Minibinder design against BAM3 from Cryptomeria japonica

The target is the leucine-rich repeat receptor-like serine/threonine-protein kinase BAM3 of Cryptomeria japonica, represented by a sequence that may be only one domain of the protein.

Target sequence: MEYLDLSMNNFIGHLPKELFGLQNLRHLDLSGNYFEGEIPMDVGSVHTLNHLNLAGNEVFNSSLRWVEKLQELRYLSLESVVLNMTTWNLEATLSHIHHLHYLNLANCYLSGHIPNAIQNLTSLSHLILDENYLSSIVPSWLGNMPHLQELSLSENPSLNGDVVTVEFSDVIGAV

Starting binder, 81 residues: MDSFSEFLRALAERIRSADDDDGSPYFRLRIGGVVLIAFRTEDGKAVAEVDDESEDPEAAEEMKELLQEFADEAFREAEEQ

Folding the sequences together gives this model.
């Protein structure tokens, strides 16, 4: 089995470890269900995965170390997976998934800066980081990424404040 | 120089100079309740258009005008370089 899409159903309970024994699996979409609990490290054993979508469930993960094993990965969505971590913890993981085209980490309770490892994902076309607690400035190297077509940073209050506060304060002060 | 202005200038240079082999170059940025779309015109000029994405258009209007002003300046400066 190379393709499994169980998205938008009413599945409950933990992610079944039996799915991660499917060693020919390339595409796995479990999004839009009611799965719960921690994402098992066994996901990383499916080295053939190029598309993984776990978005819109009730799962969490304290570490994304299993992601670094998925070196063929082209599409990763973990939208609304509770990570509750600083982006510094993502630097090593992101540096291993060189072929990534699509990354969605929206609503993951992330804090810190936009990870510097992203600039080395030269195939990346979509980067979605909405609804987090990212801070600091938007790095200029994001504008130089050769294939990037979408950058979504909506609803990051500290990030918006850095952009608007600097320029807005200068305008108001001039009055 | 602020980093956001540098990001916009880098984006403008990439859009203006991008290879057409994969279609017309474009970029979409969502930030602060607005969307910026950067593209290349038929005469090869990089431009950016800002619109609101908010369900509260009144709150987004100030951010939209501010971001459009920043984009206009950065994209003009990139053309001059």

The site lies toward the C-terminal end of the target sequence. It takes in a largely nonpolar patch around I137, V138, L142, G143 and V163, a loop from M145 to Q149, and a short strand from E150 to S152. The starting binder lays its first helix on the patch and pairs its first strand with the target's strand.

Every structure and every effect on binding described here comes from a prediction model, not from a laboratory test. Each design is made from, and compared with, the best one so far, called the reference. Edits always refer to binder residues.

Design 1. F75Y seems, in the prediction, to enhance affinity. Position 75 is in the binder's second helix, and neither phenylalanine nor tyrosine keeps a steady contact with the target there. Elsewhere, binder R28 and R30 lose their salt bridges to target E150, with R28 resting against that residue instead, and binder Y26 stops packing on target Q149. These changes do not explain the gain, although they suggest that the salt bridges are dispensable. The added hydroxyl may act through the binder's own fold. F75Y is carried forward.

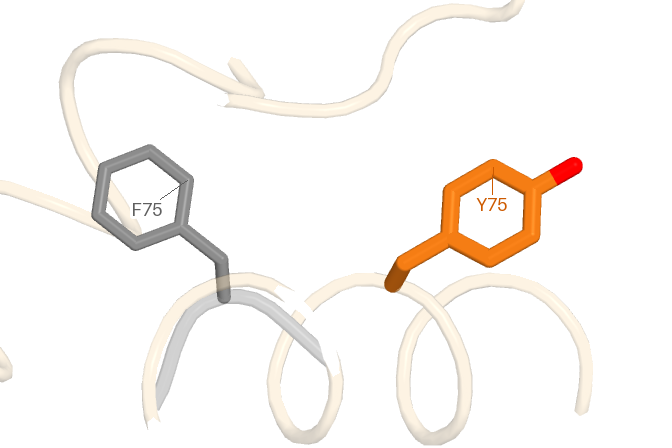
F75Y, with the old binder laid onto the new pose and no target residue near enough to draw; close-ups show the old side chain in gray, the new one in orange and target residues in blue. These views use one predicted model apiece and draw its polar contacts as dashes; the text counts only contacts that most of the models share.

Design 2. Once D2S is in the sequence, predicted affinity is much lower. The aspartate, in the loop just before the first helix, has no steady target contact, whereas the serine lies against target E167. Both salt bridges to target E150 return, and binder F7 picks up target S140 but loses L151. That slip of F7 away from a nonpolar partner may contribute, but the contacts hardly account for so large a drop. The edit is not kept.

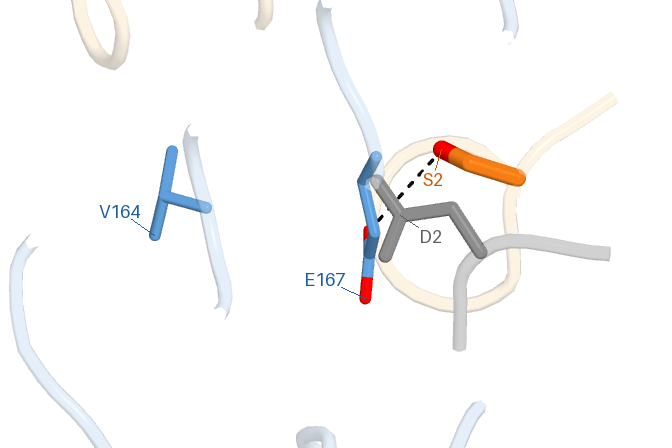
D2S, shown with target V164 and E167.

Design 3. For this binder, F7L is predicted to hinder binding. In the first helix, the phenylalanine ring spans target V138, L142, G143 and L151. Leucine keeps only L142 from that set and adds S140, while binder S3 gains a hydrogen bond to the S140 backbone. Leucine is still hydrophobic, so the likely problem is size and shape: it cannot cover the patch as a broad, flat ring does. F7 stays.

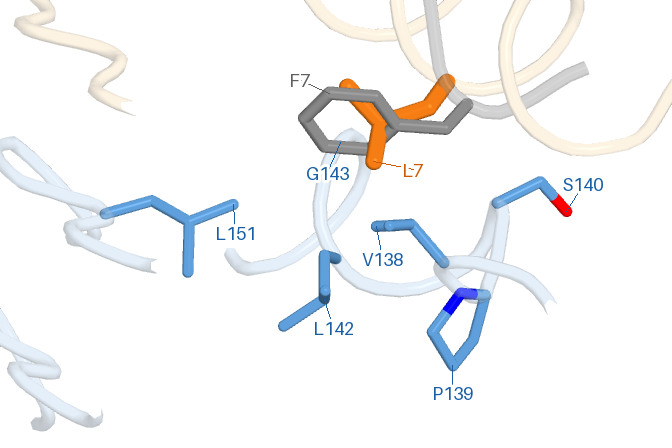
F7L, shown with target V138, P139, S140, L142, G143 and L151.

Design 4. By the model's reckoning, the S3A+S5G+R9E+R14S variant is a far weaker binder than the reference. All of these edits fall in the first helix, and the pose shifts. Binder R14 normally hydrogen-bonds to the backbone of target G143, M145, P146 and L148 and lies against N144 and P146, whereas serine only grazes G143. A3 rests on target I137 but lacks the hydroxyl with which S3 bonds to the V138 backbone. Positions 5 and 9 have no steady contact before or after, though glycine may loosen the helix. Losing an arginine that can reach several backbone carbonyls is a plausible cause, but no edit is isolated. None is kept.

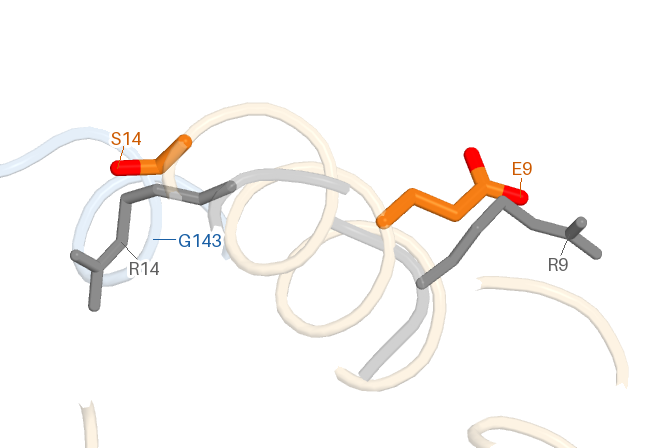
R14S and R9E, with the old binder laid onto the new pose and target G143 drawn.

Design 5. Following E6R, this binder is expected to bind the target more tightly. Both side chains only brush target S140 from the first helix, and the one change elsewhere is that binder R14 loses its hydrogen bond to the P146 backbone. Direct contacts therefore do not explain the improvement. The target's C-terminal stretch carries the acidic D162, E167 and D170, so swapping a negative charge for a positive one may help at longer range. E6R joins F75Y in the reference.

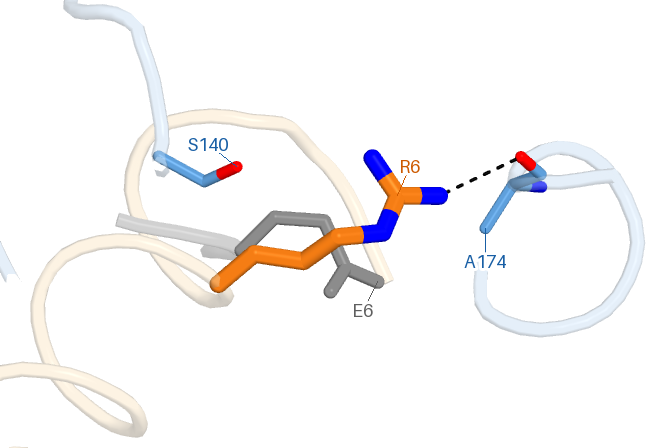
E6R, shown with target S140 and A174.

Design 6. R6K seems to leave predicted affinity intact. Lysine makes the same glancing contact with target S140 as arginine. This fits the idea that charge matters more at position 6 than anything specific to the guanidinium group. With nothing gained, the reference keeps R6.

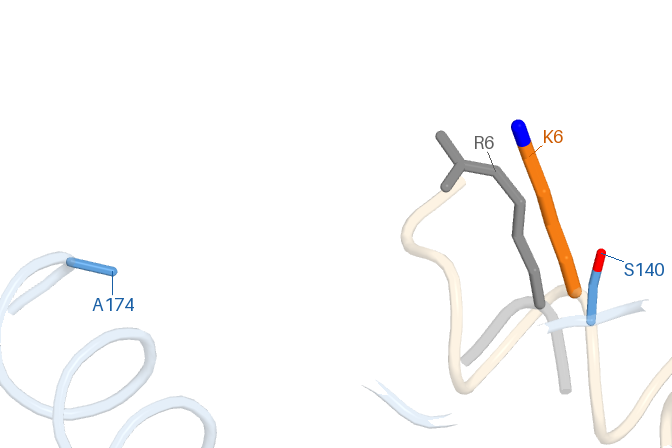
R6K, shown with target S140 and A174.

Design 7. Once K45R is in the sequence, computed affinity is essentially unchanged. The position is in the binder's third strand, where neither residue has a steady target contact. A swap that conserves charge away from the interface probably gives the target little to respond to. The reference stays as it is.

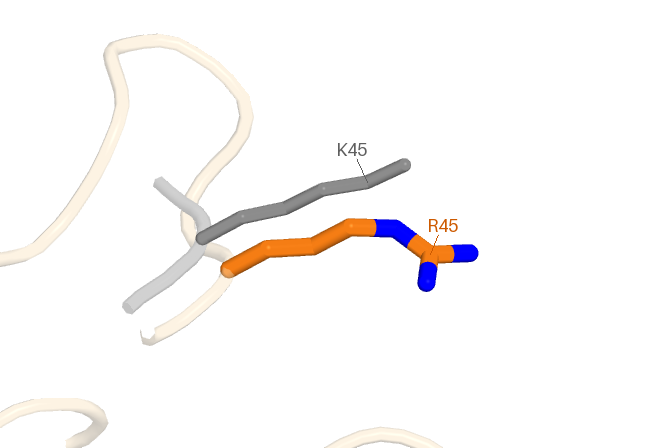
K45R, with no target residue near enough to draw.

Design 8. For this binder, E79L is predicted to hinder binding severely. Position 79 is near the end of the second helix and has no steady target contact in either form. The only interface change is that binder S24 loses its backbone hydrogen bond with target P146, which is little to explain such a fall. Replacing a charged residue with a hydrophobic one may disturb the binder itself. E79 stays.

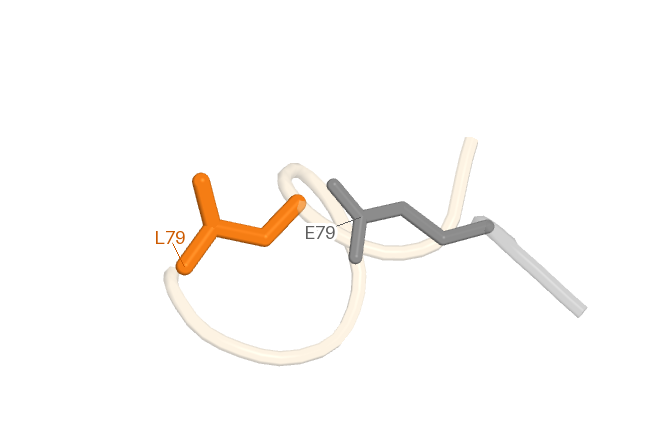
E79L, with the old binder laid onto the new pose and no target residue near enough to draw.

Design 9. By the model's reckoning, the R30K variant is about as good a binder as the reference. Position 30 is on the pairing strand, and in the current reference its arginine again forms a salt bridge with target E150. Lysine gives that up, but it keeps the backbone hydrogen bonds to target L151 and L153, still lies on S152 and also reaches S154. Binder R28 takes up the bridge to E150. The strand pairing, which lysine can make equally well, appears to matter more than which side chain meets the glutamate. R30 is retained.

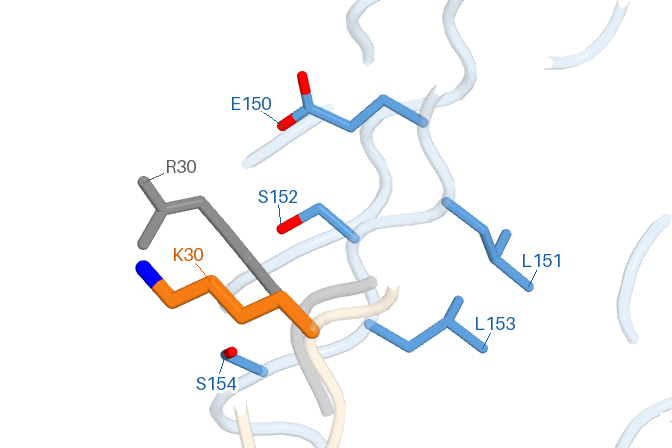
R30K, shown with the target segment from E150 to S154.

Design 10. Following D2S+P25G+K45R+A59R, this binder is expected to bind the target more tightly. In the second helix, alanine 59 has no steady contact, but arginine is long enough to lie against target V164. S2 grazes target D162 and D170, where D2 grazes only D162. G25, in the loop before the first strand, and R45 stay clear of the target, like the residues they replace. Elsewhere, binder S5 gains a hydrogen bond to target D170, R30 settles on S154 and I31 on V163, while S24 loses its backbone bond with P146.

The broader coverage around target V163 and V164 may underlie the gain, but no single edit can take the credit. K45R alone is neutral in design 7, and D2S alone is strongly unfavorable in design 2, so the effect of that serine seems to depend on the surrounding sequence. All four edits are carried forward.

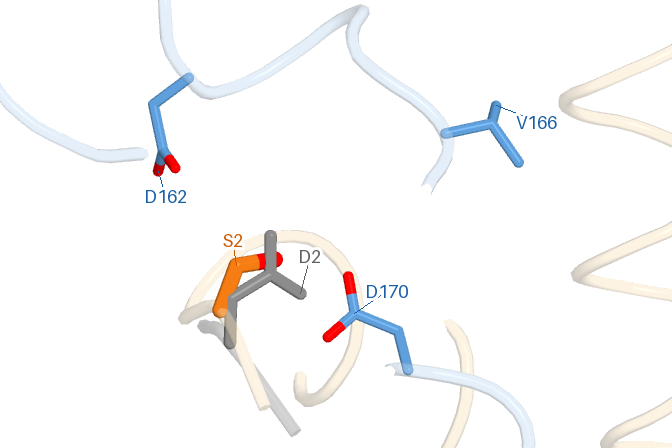
D2S, shown with target D162, V166 and D170.

Design 11. S2I+L29D+I31V+F70S seems to diminish predicted affinity sharply. The model cannot place this variant on the target with confidence, so its contacts are unknown. In the reference, L29 and I31 of the first strand rest on target L151 and on L153 and V163, respectively. S2 brushes target D162 and D170, and F70 in the second helix brushes D170. Aspartate at 29 would put a charge against a leucine, valine at 31 shortens a nonpolar side chain, and serine at 70 removes a ring that may support the fold. Any of the edits could contribute, and all are dropped.

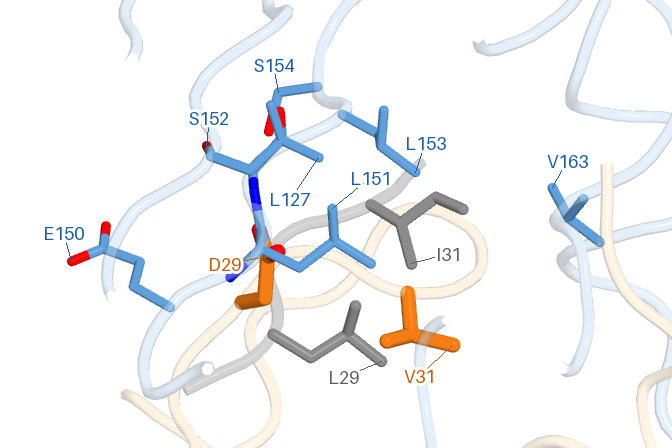
I31V and L29D, with the variant laid onto the earlier design's pose near target L127, E150 to S154, and V163.

Design 12. Once E73Q is in the sequence, predicted affinity is about the same. Neither the acid nor the amide makes a steady target contact from this part of the second helix. Nearby, binder E69 comes to rest on target F168 and binder F70 on V171, with no evident benefit. The negative charge at 73 appears unimportant, and the edit is not adopted.

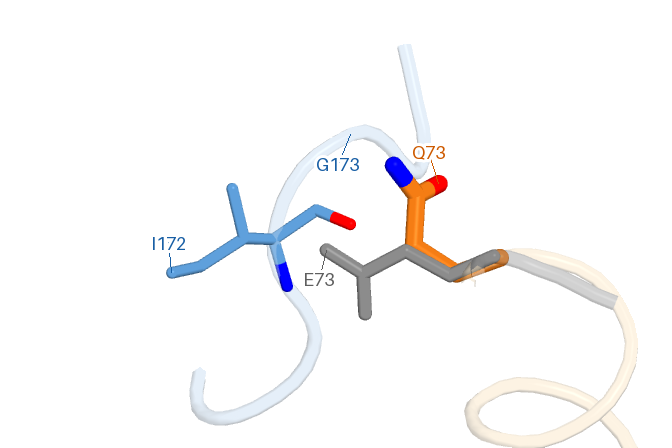
E73Q, shown with target I172 and G173.

Design 13. For this binder, G23Q is predicted to be binding-neutral. The loop glycine hydrogen-bonds to target Q149 through its backbone. Glutamine also hydrogen-bonds to Q149 and lies against it. One polar contact apparently stands in for another, and the extra packing adds little. G23 stays.

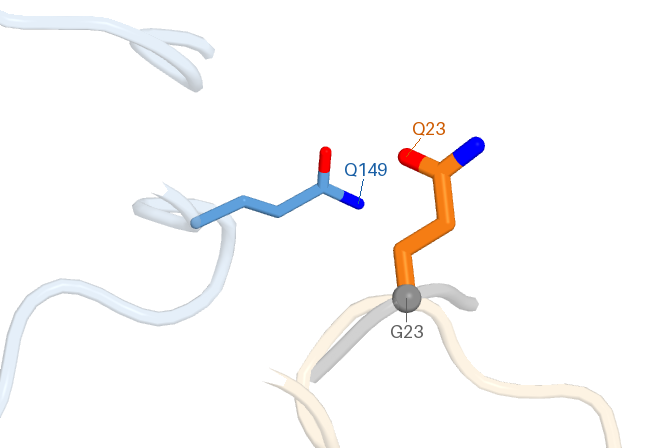
G23Q, shown with target Q149.

Design 14. By the model's reckoning, the S3G+F7Y+L29M+E73R variant is a much weaker binder than the reference. Glycine at 3 loses the serine's hydrogen bond to the target V138 backbone and its packing on I137, keeping only glancing contacts. M29 barely reaches target L151, on which leucine sits firmly. Y7 keeps the phenylalanine's partners, though it brings a hydroxyl to a nonpolar patch, and R73 gains a contact with target A174. Binder R14 also stops packing on target P146. The weaker contacts at 3 and 29 are reasonable suspects, but the edits cannot be separated. None is kept.

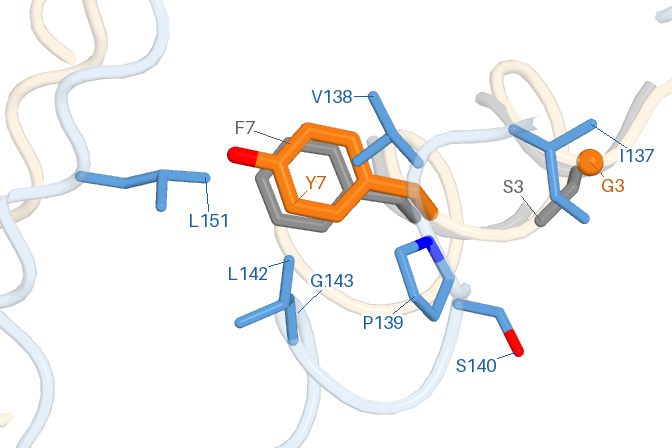
F7Y and S3G, shown with target I137 to S140, L142, G143 and L151.

Design 15. Following F4M+R6K+R30Y+I31G, this binder is expected to bind the target far less tightly. In the first helix, M4 keeps target V163 but loses the V138 contact of F4. G31 has no side chain to replace the isoleucine's packing on target L153 and V163. Y30 preserves the backbone pairing and lies on target E150 and S152, losing S154. K6 still brushes target S140 and is neutral on its own in design 6. Binder S5, F7 and L66 also lose their contacts with target D170, L151 and V171, respectively. Thinner nonpolar packing at 4 and 31 is a likely explanation, though neither is tested alone. The reference is unchanged.

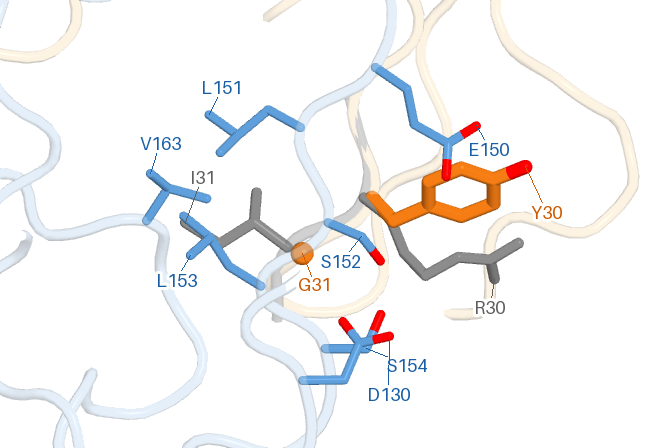
R30Y and I31G, shown with target D130, E150 to S154, and V163.

Design 16. S24R+Y26P+R59D+E69N seems to diminish predicted affinity greatly. In the second helix, D59 and N69 lose the contacts that R59 and E69 make with target V164 and V171, and binder L66 also leaves V171. R24 loses the serine's light touch on target P146. P26 grazes target Q149 but no longer L148, and proline, lacking a backbone NH, may distort the start of the pairing strand. Binder D22 gains hydrogen bonds to target H147 and Q149, and R30 trades its S154 contact for the E150 salt bridge, but these evidently do not compensate. The second helix's lost contacts or the proline could be responsible. The edits are dropped.

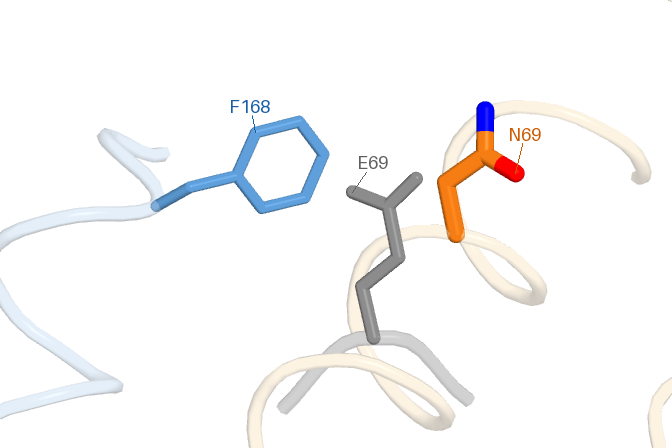
E69N, with the old binder laid onto the new pose and target F168 drawn.

The best design overall is design 10, which differs from the start by D2S+E6R+P25G+K45R+A59R+F75Y. It is predicted to bind far better than the starting binder, and its modelled interface is confident.

Final binder: MSSFSRFLRALAERIRSADDDDGSGYFRLRIGGVVLIAFRTEDGRAVAEVDDESEDPERAEEMKELLQEFADEAYREAEEQ

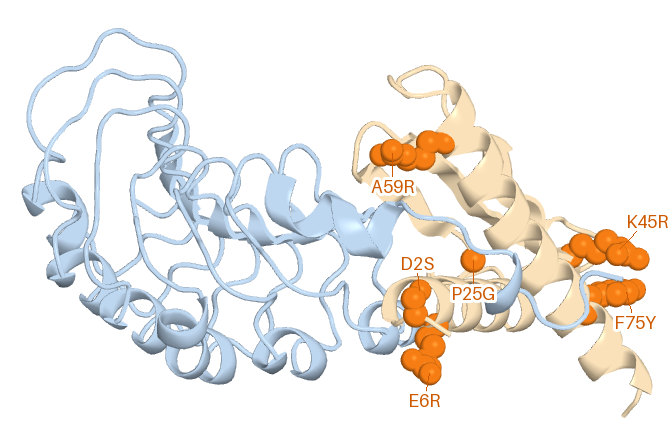
The whole final complex, with the target in pale blue, the binder in pale orange and the side chains that differ from the start as orange spheres.

The predictions favor a binder that covers the target's nonpolar patch with large side chains and pairs a strand with its backbone from Q149 to L153. The clearest case is position 7, where phenylalanine does better than leucine over target V138, L142, G143 and L151. Binder F4, F27, L29 and I31 extend this packing to target L148, L153 and V163. Binder S3 and R14 supply hydrogen bonds to the target backbone at V138 and in the M145 to L148 loop. Apart from F7, support for these residues comes from modelled contacts and combined edits. The same holds for binder S5 at target D170, R59 at V164, and L66 and E69 at V171.

The predictions also favor a positive residue over glutamate at binder position 6, and accept arginine or lysine at 30, where the backbone pairing seems to count for more than a salt bridge to target E150. They argue against shrinking the nonpolar interface residues, putting a charge at 29, removing the side chains that bond from 3 and 14, or placing proline or glycine in the pairing strand. Positions away from the target also need care, since tyrosine is preferred to phenylalanine at 75 and leucine is strongly disfavored at 79.